The target is the AsnC family protein, and the binder is a small designed protein.

Target sequence: MVRAYTVIDTGAGTSTAVCESIRALDGVAEAHVVGGEFDIVAELEGDHTHDLQRTLTAGIRTIEDVGTTRTYVCLE

Starting binder sequence: GPSSGRIYLQIEYDPNSDDPRDIRVNLVRADDVADVLRNRQKLAPSLAAMIARARENGLSDEEIERAKAEARELFPDDPDLQRFFQ

Folding the sequences together gives this model.
């Protein structure tokens, strides 16, 4: 089990719709709209490290209106 | 005694970056995920700068080398991350 937390900036007025799309992805355990520097926080989980990579690159980053992402991968 | 808490690999993707191949990373120690998410430390422009910052923040050389190895394994198909950790 590997885990990461990603904070996501979104286009104006899109954060709720983007968050629902993120929440629907495989490998996303939770996702929430938040206030502050970023619009969304997501918790990612996978069995292996390549699962996290797939969720980030083929999932989250491909969603329309996703801007800057900053990801914190939990190390041992 | 030595600091407790988990070490995180911080990776930033910014579509507004002047260099789209530019990857920026840090090693961050925190006891609480909320502190990790509020981390405002500037991302390192080079591997040497990342290592220097990690040492200043109390990571041992062994922790740094393990974190570098894990980072390379986490994203094997990301050529920018692989170049950064060469």
């Amino acid at each position: 089990m590997v885990r990461a937390y990603t904070v996501i900036d979104t286009g104006a007025g899109t954060s709720t719709a983007v968050c629902e799309s993120i929440r629907a992805l495989d490998g996303v355990a939770e996702a929430h709209v938040v206030g502050g520097e970023f619009d969304i926080v997501a918790e990612l989980e996978g069995d292996h490290t390549h699962d996290l990579q797939r969720t980030l690159t083929a999932g989250i980053r491909t969603i329309e209106d996703v801007g800057t992402t900053r990801t914190y991968v939990c190390l041992e | 005694g030595p600091s407790s808490g988990r070490i995180y690999l911080q990776i930033e993707y910014d579509p507004n970056s002047d260099d789209p191949r530019d990857i920026r990373v840090n090693l961050v120690r925190a006891d609480d995920v909320a502190d990790v998410l509020r981390n405002r430390q500037k991302l390192a422009p080079s591997l040497a700068a990342m290592i220097a910052r990690a040492r200043e923040n109390g990571l041992s050389d062994e922790e740094i080398e393990r974190a570098k190895a894990e980072a390379r394994e986490l994203f094997p198909d990301d050529p920018d991350l692989q170049r950064f950790f060469q």

Every structure here, and every verdict that a change raises, lowers or preserves binding, is computed rather than measured.

Suppose the first step is Phe75Gly, in the loop that follows the binder's third helix. Does the complex tolerate it? Predicted affinity is much lower, so the starting design remains the working design. Before the replacement, Phe75 rests against the target's Gln53 and Leu56. Afterwards the model no longer places the binder reliably, so no new contacts can be read. A likely reason is that glycine has no side chain to stand in for the large, nonpolar ring.

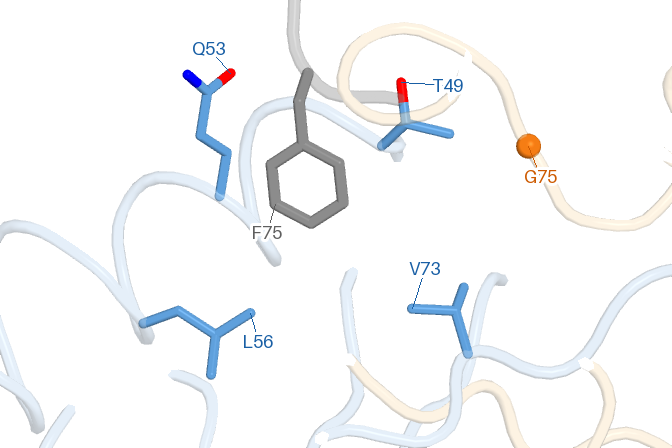
Phe75Gly laid onto the earlier design's pose, with the old side chain gray, the new one orange and the target's Thr49, Gln53, Leu56 and Val73 blue. Dashes in these pictures mark polar contacts in a single prediction; the discussion ignores those that don't recur across predictions.

What if two replacements arrive together, Ile11Pro in the middle of the binder's first strand and Val36Ala on its first helix? This pair is much less likely to bind, by the model, and the working design is unchanged. Ile11 had joined the target's Thr71 through a backbone-to-backbone hydrogen bond, while Val36 lay against the target's Tyr72. With both changed, the binder has no dependable placement. Proline is a poor fit for a paired strand, which may explain much of the loss, but the step doesn't separate it from the alanine.

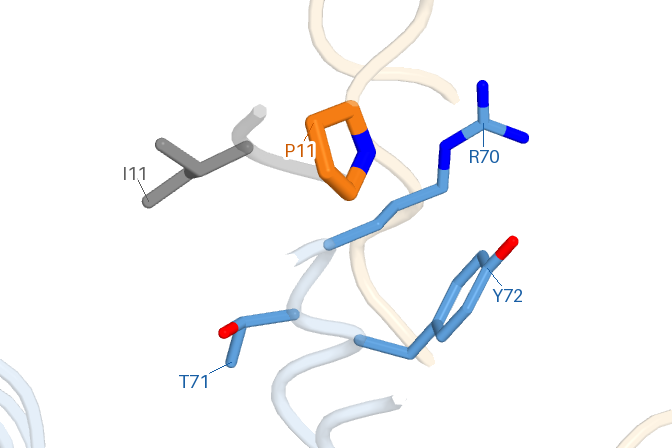
Ile11Pro in close-up, with the target's Arg70, Thr71 and Tyr72.

Back at the loop after the third helix, could a long, charged side chain do the job of the aromatic one? The step is Phe75Lys. Computed binding goes down sharply, and Phe75 stays in the working design. The ring's contacts with the target's Gln53 and Leu56 have no readable successor, because the modelled complex is again uncertain. Lysine has length but carries a charge, which probably suits a spot beside leucine less well than a nonpolar ring.

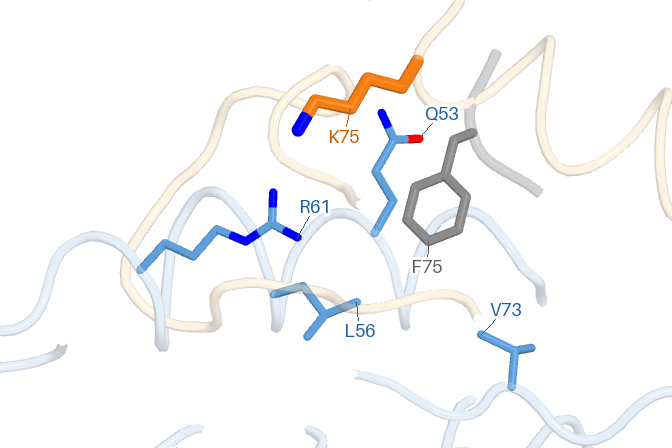
Phe75Lys laid onto the earlier design's pose, with the target's Gln53, Leu56, Arg61 and Val73.

Would more aromatic surface help? This step makes two replacements, Ile7Phe near the start of the first strand and Leu37Tyr on the first helix. The double variant is predicted to bind much worse, and neither change is kept. Ile7 had paired with the target's Leu75 backbone to backbone and touched its side chain; Leu37 had pressed against the target's Tyr72. The new model gives no trustworthy arrangement for either residue. Both newcomers are bulkier than what they replace, so crowding is a plausible cause, though the step can't say at which position.

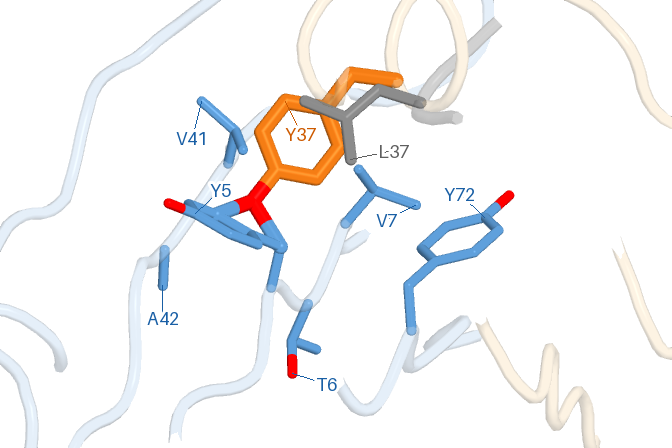
Leu37Tyr in close-up, with the target's Tyr5, Thr6, Val7, Val41, Ala42 and Tyr72.

Gln10 sits on the first strand, against the target's Tyr72. How does an aromatic partner fare there, in the step Gln10Tyr? Predicted affinity is lower, though the drop is less severe than in the steps before, and glutamine stays. One might expect two tyrosines to stack, but the model offers no reliable pose in which to see it. The contacts therefore don't explain the result.

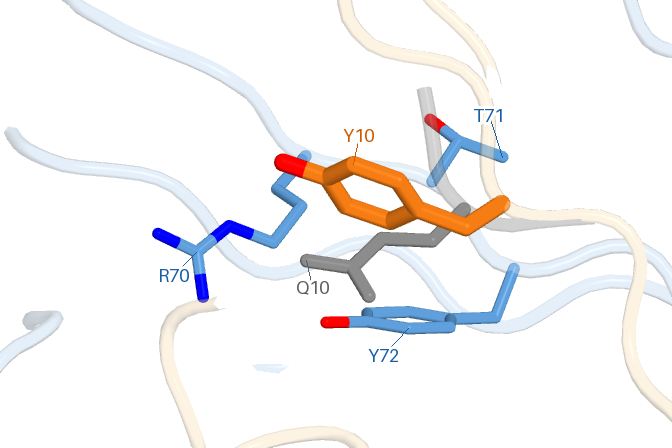
Gln10Tyr in close-up, with the target's Arg70, Thr71 and Tyr72.

Now take the same position and keep the size of glutamine, but add a negative charge: Gln10Glu. What does that do? The variant is predicted to bind far better, and Glu10 is carried forward into the working design. The residue still lies against the target's Tyr72, as glutamine did. Elsewhere, the binder's Arg40, Leu43 and Pro76 gain contacts with the target's Glu37, Arg70 and His50 respectively, and a close approach between the binder's Arg6 and the target's Arg3, both positive, disappears. The gain may come from placing a negative charge near the target's positive Arg70, although no direct link between the two appears in this model.

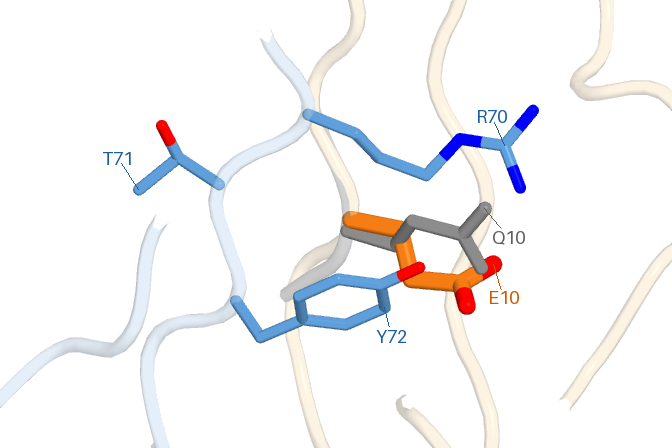
Gln10Glu in close-up, with the target's Arg70, Thr71 and Tyr72.

Gln41 lies in the loop after the first helix and only grazes the target's Arg70. Can such a lightly used residue become proline, as Gln41Pro? The variant is much less likely to bind, by the model, and is not kept. Contact at position 41 itself hardly changes, and Glu10 even forms a salt bridge with the target's Arg70. On the other side, the binder's Asp78 loses a backbone hydrogen bond to the target's Gln53. These contacts don't account for so large a fall; proline's rigidity may disturb the loop.

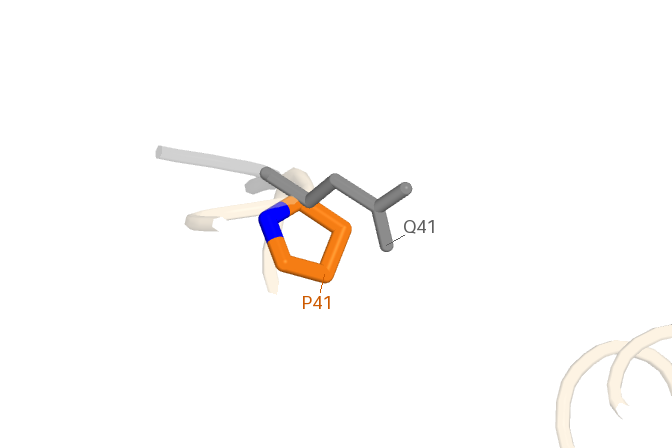
Gln41Pro in close-up, where no target residue is close enough to be drawn.

Two replacements now fall on the first strand at once: Ile7Thr, which brings in a smaller, more polar side chain, and Ile11Leu, which only rearranges a nonpolar one. Is the strand indifferent to them? Computed binding drops a long way, and both isoleucines stay. Yet the backbone pairings survive, with Thr7 still joined to the target's Leu75 and Leu11 to its Thr71. Glu10 again reaches the target's Arg70 in a salt bridge, while the backbone hydrogen bonds from the binder's Asp77 and Asp78 to the target's Gln53 are lost. The strand contacts give no clear reason for the result, and the two changes can't be told apart.

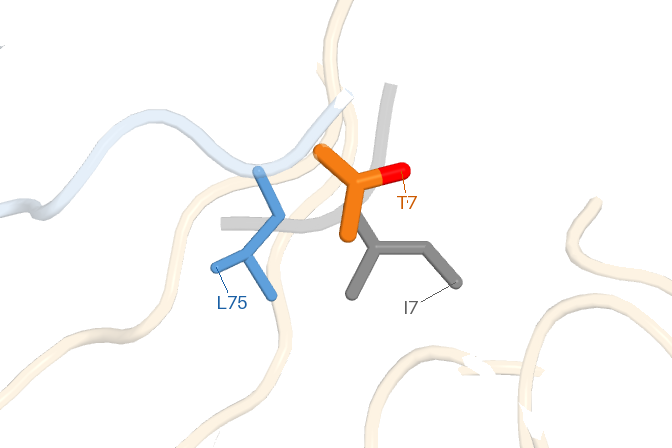
Ile7Thr in close-up, with the target's Leu75.

How about Ile11Met on the first strand, together with Glu70Gln on the third helix? Predicted affinity stays about the same, and the working design is left as it was. Met11 keeps the backbone pairing with the target's Thr71 and adds side-chain contact with it. Gln70 keeps what Glu70 had: contact with the target's Leu75 and Glu76, and a side-chain hydrogen bond to the backbone of Glu76. Glutamine is close to glutamate in size and can still hydrogen bond, which probably explains why its contacts persist without the charge.

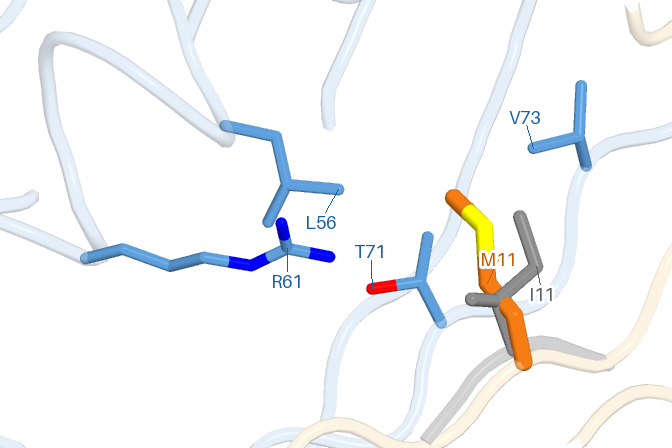
Ile11Met in close-up, with the target's Leu56, Arg61, Thr71 and Val73.

Position 10 now holds glutamate. What if its charge is reversed, with Glu10Arg? The variant is predicted to bind much worse, and Glu10 remains. The contact with the target's Tyr72 can no longer be read, since the model finds no secure placement for the binder. The target's Arg70 is nearby, so a second positive charge probably brings repulsion where glutamate offers attraction.

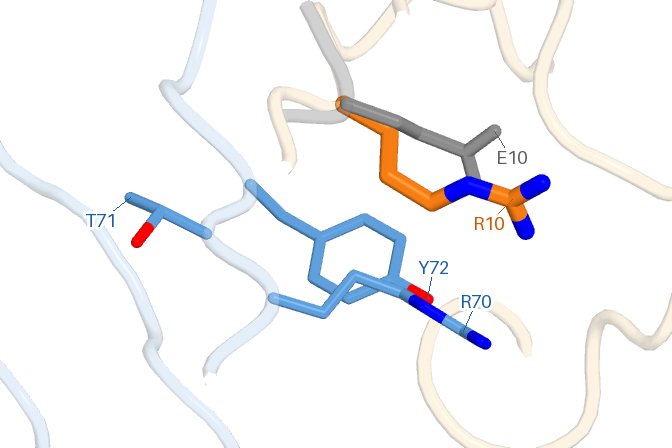
Glu10Arg in close-up, with the target's Arg70, Thr71 and Tyr72.

Does the loop at position 41 mind a larger, positively charged side chain, as in Gln41Arg? Computed binding holds level, and glutamine is retained. Gln41 had only skimmed the target's Arg70; in the variant, the backbone of Arg41 hydrogen bonds to that residue. A contact made by the backbone depends little on the side chain, which may be why the exchange is tolerated.

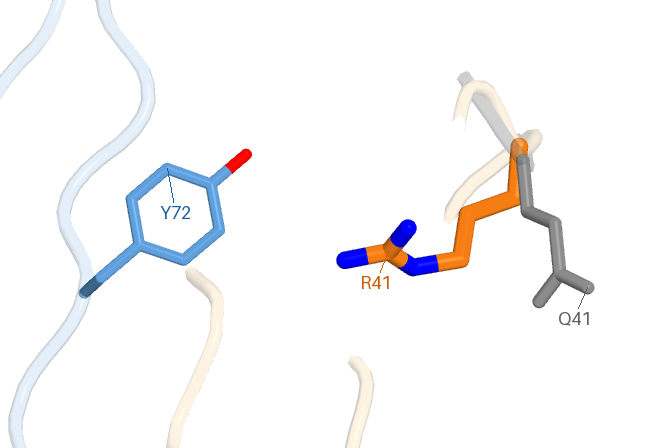
Gln41Arg in close-up, with the target's Tyr72.

On the first helix, Leu37 lies against the target's Tyr72. What does a more flexible nonpolar side chain do there, in the step Leu37Met? The variant is more likely to bind, by the model, and Met37 joins the working design. It keeps the contact with the target's Tyr72. Around it, the binder's Val33 also comes to touch Tyr72 and its Leu74 reaches the target's Val2, while Glu70 loses its contact with the target's Glu76. Methionine's slender, flexible chain may fit the tyrosine's surface a little better than branched leucine.

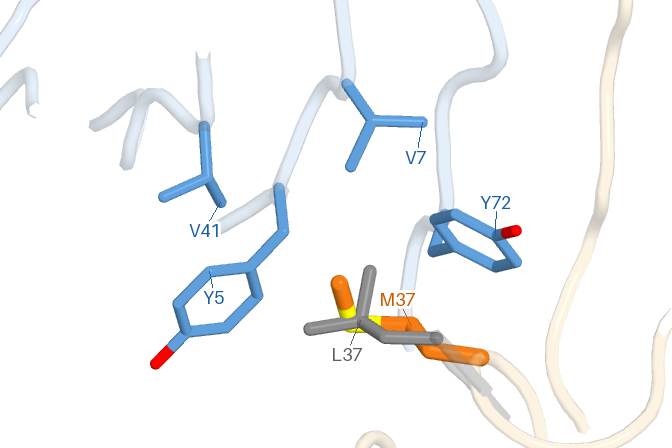
Leu37Met in close-up, with the target's Tyr5, Val7, Val41 and Tyr72.

Consider another pair: Val36Ser on the first helix, which trades a nonpolar side chain for a small polar one, and Leu74Met near the end of the third helix. Do they help or hurt? Predicted affinity is higher, and both are carried forward. Val36 had only rested on the target's Tyr72; Ser36 hydrogen bonds to Tyr72, and its backbone bonds to the target's Arg70. Leu74 had touched the target's Val2, whereas Met74 meets Thr49, Val73 and Leu75 and makes a backbone hydrogen bond to Thr49. Glu10 now forms a salt bridge with the target's Arg70 as well. Both sites gain contacts, so the improvement can't be credited to either alone.

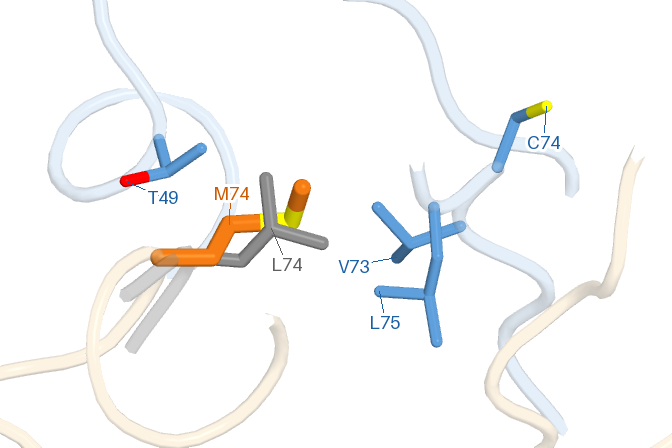
Leu74Met, with the old binder laid onto the new pose and the target's Thr49, Val73, Cys74 and Leu75.

Return to the first strand, with Tyr8Leu, which removes an aromatic ring, and Glu12Asp, which keeps the charge but shortens its reach. Is the charge enough? The pair is predicted to bind much worse, and neither is kept. Leu8 still touches the same target residues as Tyr8: Tyr72, Val73 and Cys74. Glu12 had held the target's Arg70 in a salt bridge and lain against Thr68; Asp12 bridges to the target's Arg61 instead. The neighboring Tyr13 also loses its backbone pairing with the target's Thr69. The shorter side chain probably can't serve Arg70 as glutamate does, but the loss of the ring may contribute too.

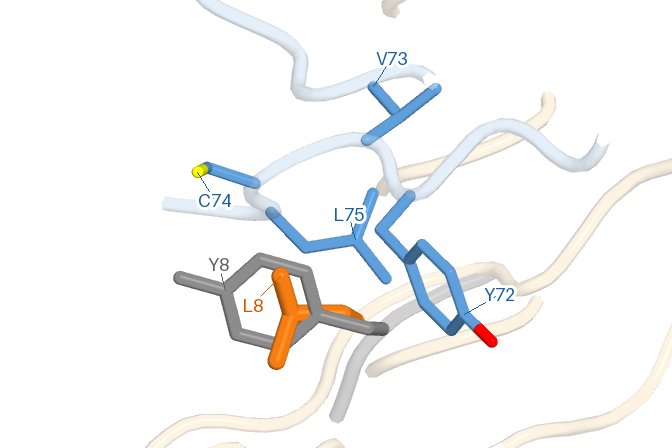
Tyr8Leu in close-up, with the target's Tyr72, Val73, Cys74 and Leu75.

What if the charge at position 12 is reversed, in Glu12Lys, while Asp14 in the loop just beyond becomes neutral, in Asp14Asn? Computed binding falls steeply, and both original residues stay. In place of the salt bridge, Lys12 sits close to the target's Arg70 with the same charge. Asp14 had brushed the target's Thr68, and Asn14 has no lasting contact. Tyr13 again loses its backbone pairing with the target's Thr69. Repulsion between Lys12 and Arg70 is the likeliest cause, though the two replacements were not tried apart.

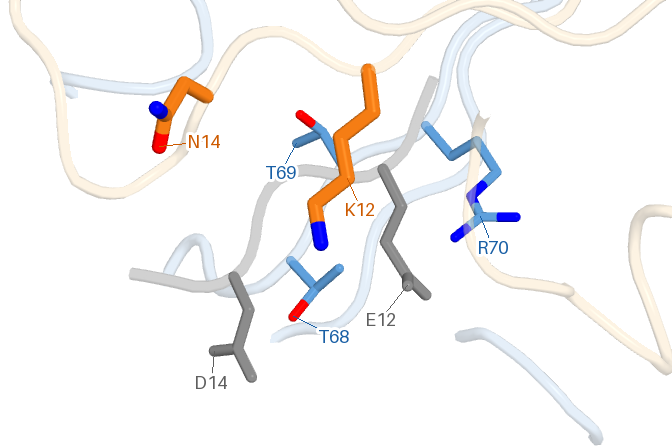
Glu12Lys and Asp14Asn in close-up, with the target's Thr68, Thr69 and Arg70.

Arg38, on the first helix, lies at the fringe of the interface near the target's Glu37. Does it matter which positive residue stands there, as tested by Arg38Lys? Predicted affinity is essentially unchanged, and arginine stays. Both side chains make only slight contact with Glu37. The charge is the same and so little rests on this position that the similar result is unsurprising.

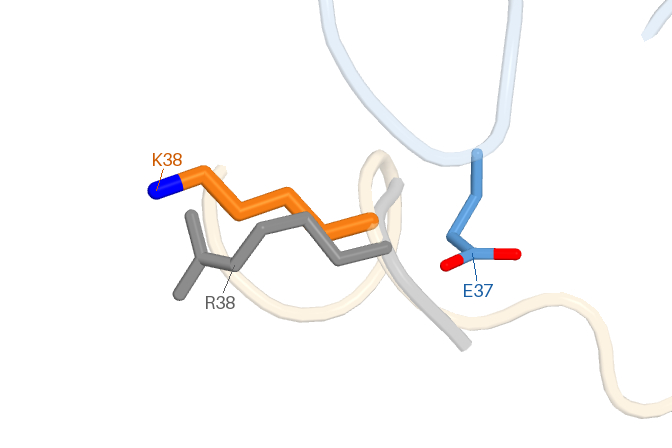
Arg38Lys in close-up, with the target's Glu37.

Val28, on the binder's second strand, touches the target's Tyr72. Can a polar residue take over, in Val28Asn? The variant is predicted to bind worse, and valine stays. Asn28 keeps no stable contact with the target. Tyr8 also lets go of the target's Tyr72, and Glu10 loses both its hydrogen bond to Tyr72 and its salt bridge with Arg70. A polar side chain is probably a poor match for the aromatic face that valine covers.

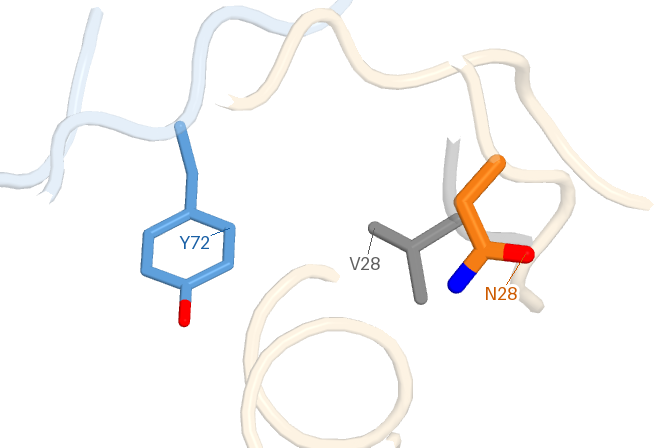
Val28Asn in close-up, with the target's Tyr72.

The best design overall is therefore the one carrying Gln10Glu, Val36Ser, Leu37Met and Leu74Met, and it is predicted to bind far better than the start.

Final binder sequence: GPSSGRIYLEIEYDPNSDDPRDIRVNLVRADDVADSMRNRQKLAPSLAAMIARARENGLSDEEIERAKAEAREMFPDDPDLQRFFQ

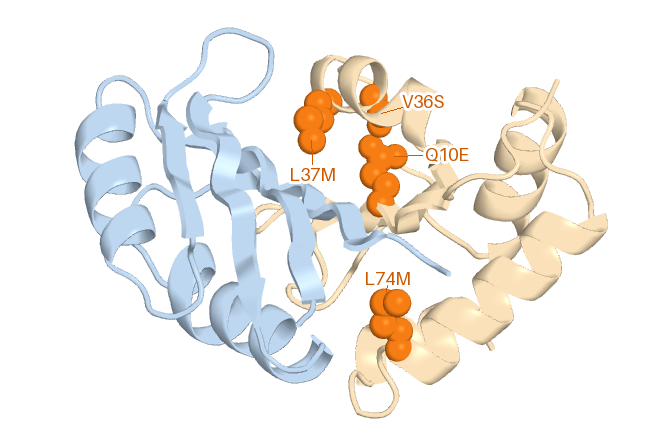
The whole final complex, with the target pale blue, the binder pale orange and the side chains that differ from the start shown as orange spheres.

What, then, does this target want from a binder? The predictions favor a first strand that pairs backbone to backbone with the target's strand from Thr69 to Leu75, as binder residues 7, 9, 11 and 13 do. Proline at position 11 is best avoided, although it was tried only alongside Val36Ala; methionine there seems acceptable. Changes at position 7 appeared only in pairs that fared much worse, so isoleucine is the cautious choice.

Next to the target's Arg70, the predictions favor negative charge. Glutamate at position 10 is well supported, having outdone glutamine, while tyrosine and arginine both fell short. Glutamate also looks best at position 12, where aspartate and lysine each came in a losing pair.

Around the target's Tyr72, nonpolar side chains suit positions 28 and 37, with valine and methionine the favored choices; asparagine at 28 costs predicted affinity. Position 36 can take a small polar serine that hydrogen bonds to the tyrosine, though its benefit was seen only together with Met74.

At the end of the third helix, the predictions favor methionine at position 74, with that same doubt, and a large aromatic residue at 75, where neither glycine nor lysine will do. At the edge there is more freedom: position 38 accepts arginine or lysine, and position 41 accepts glutamine or arginine, but not proline.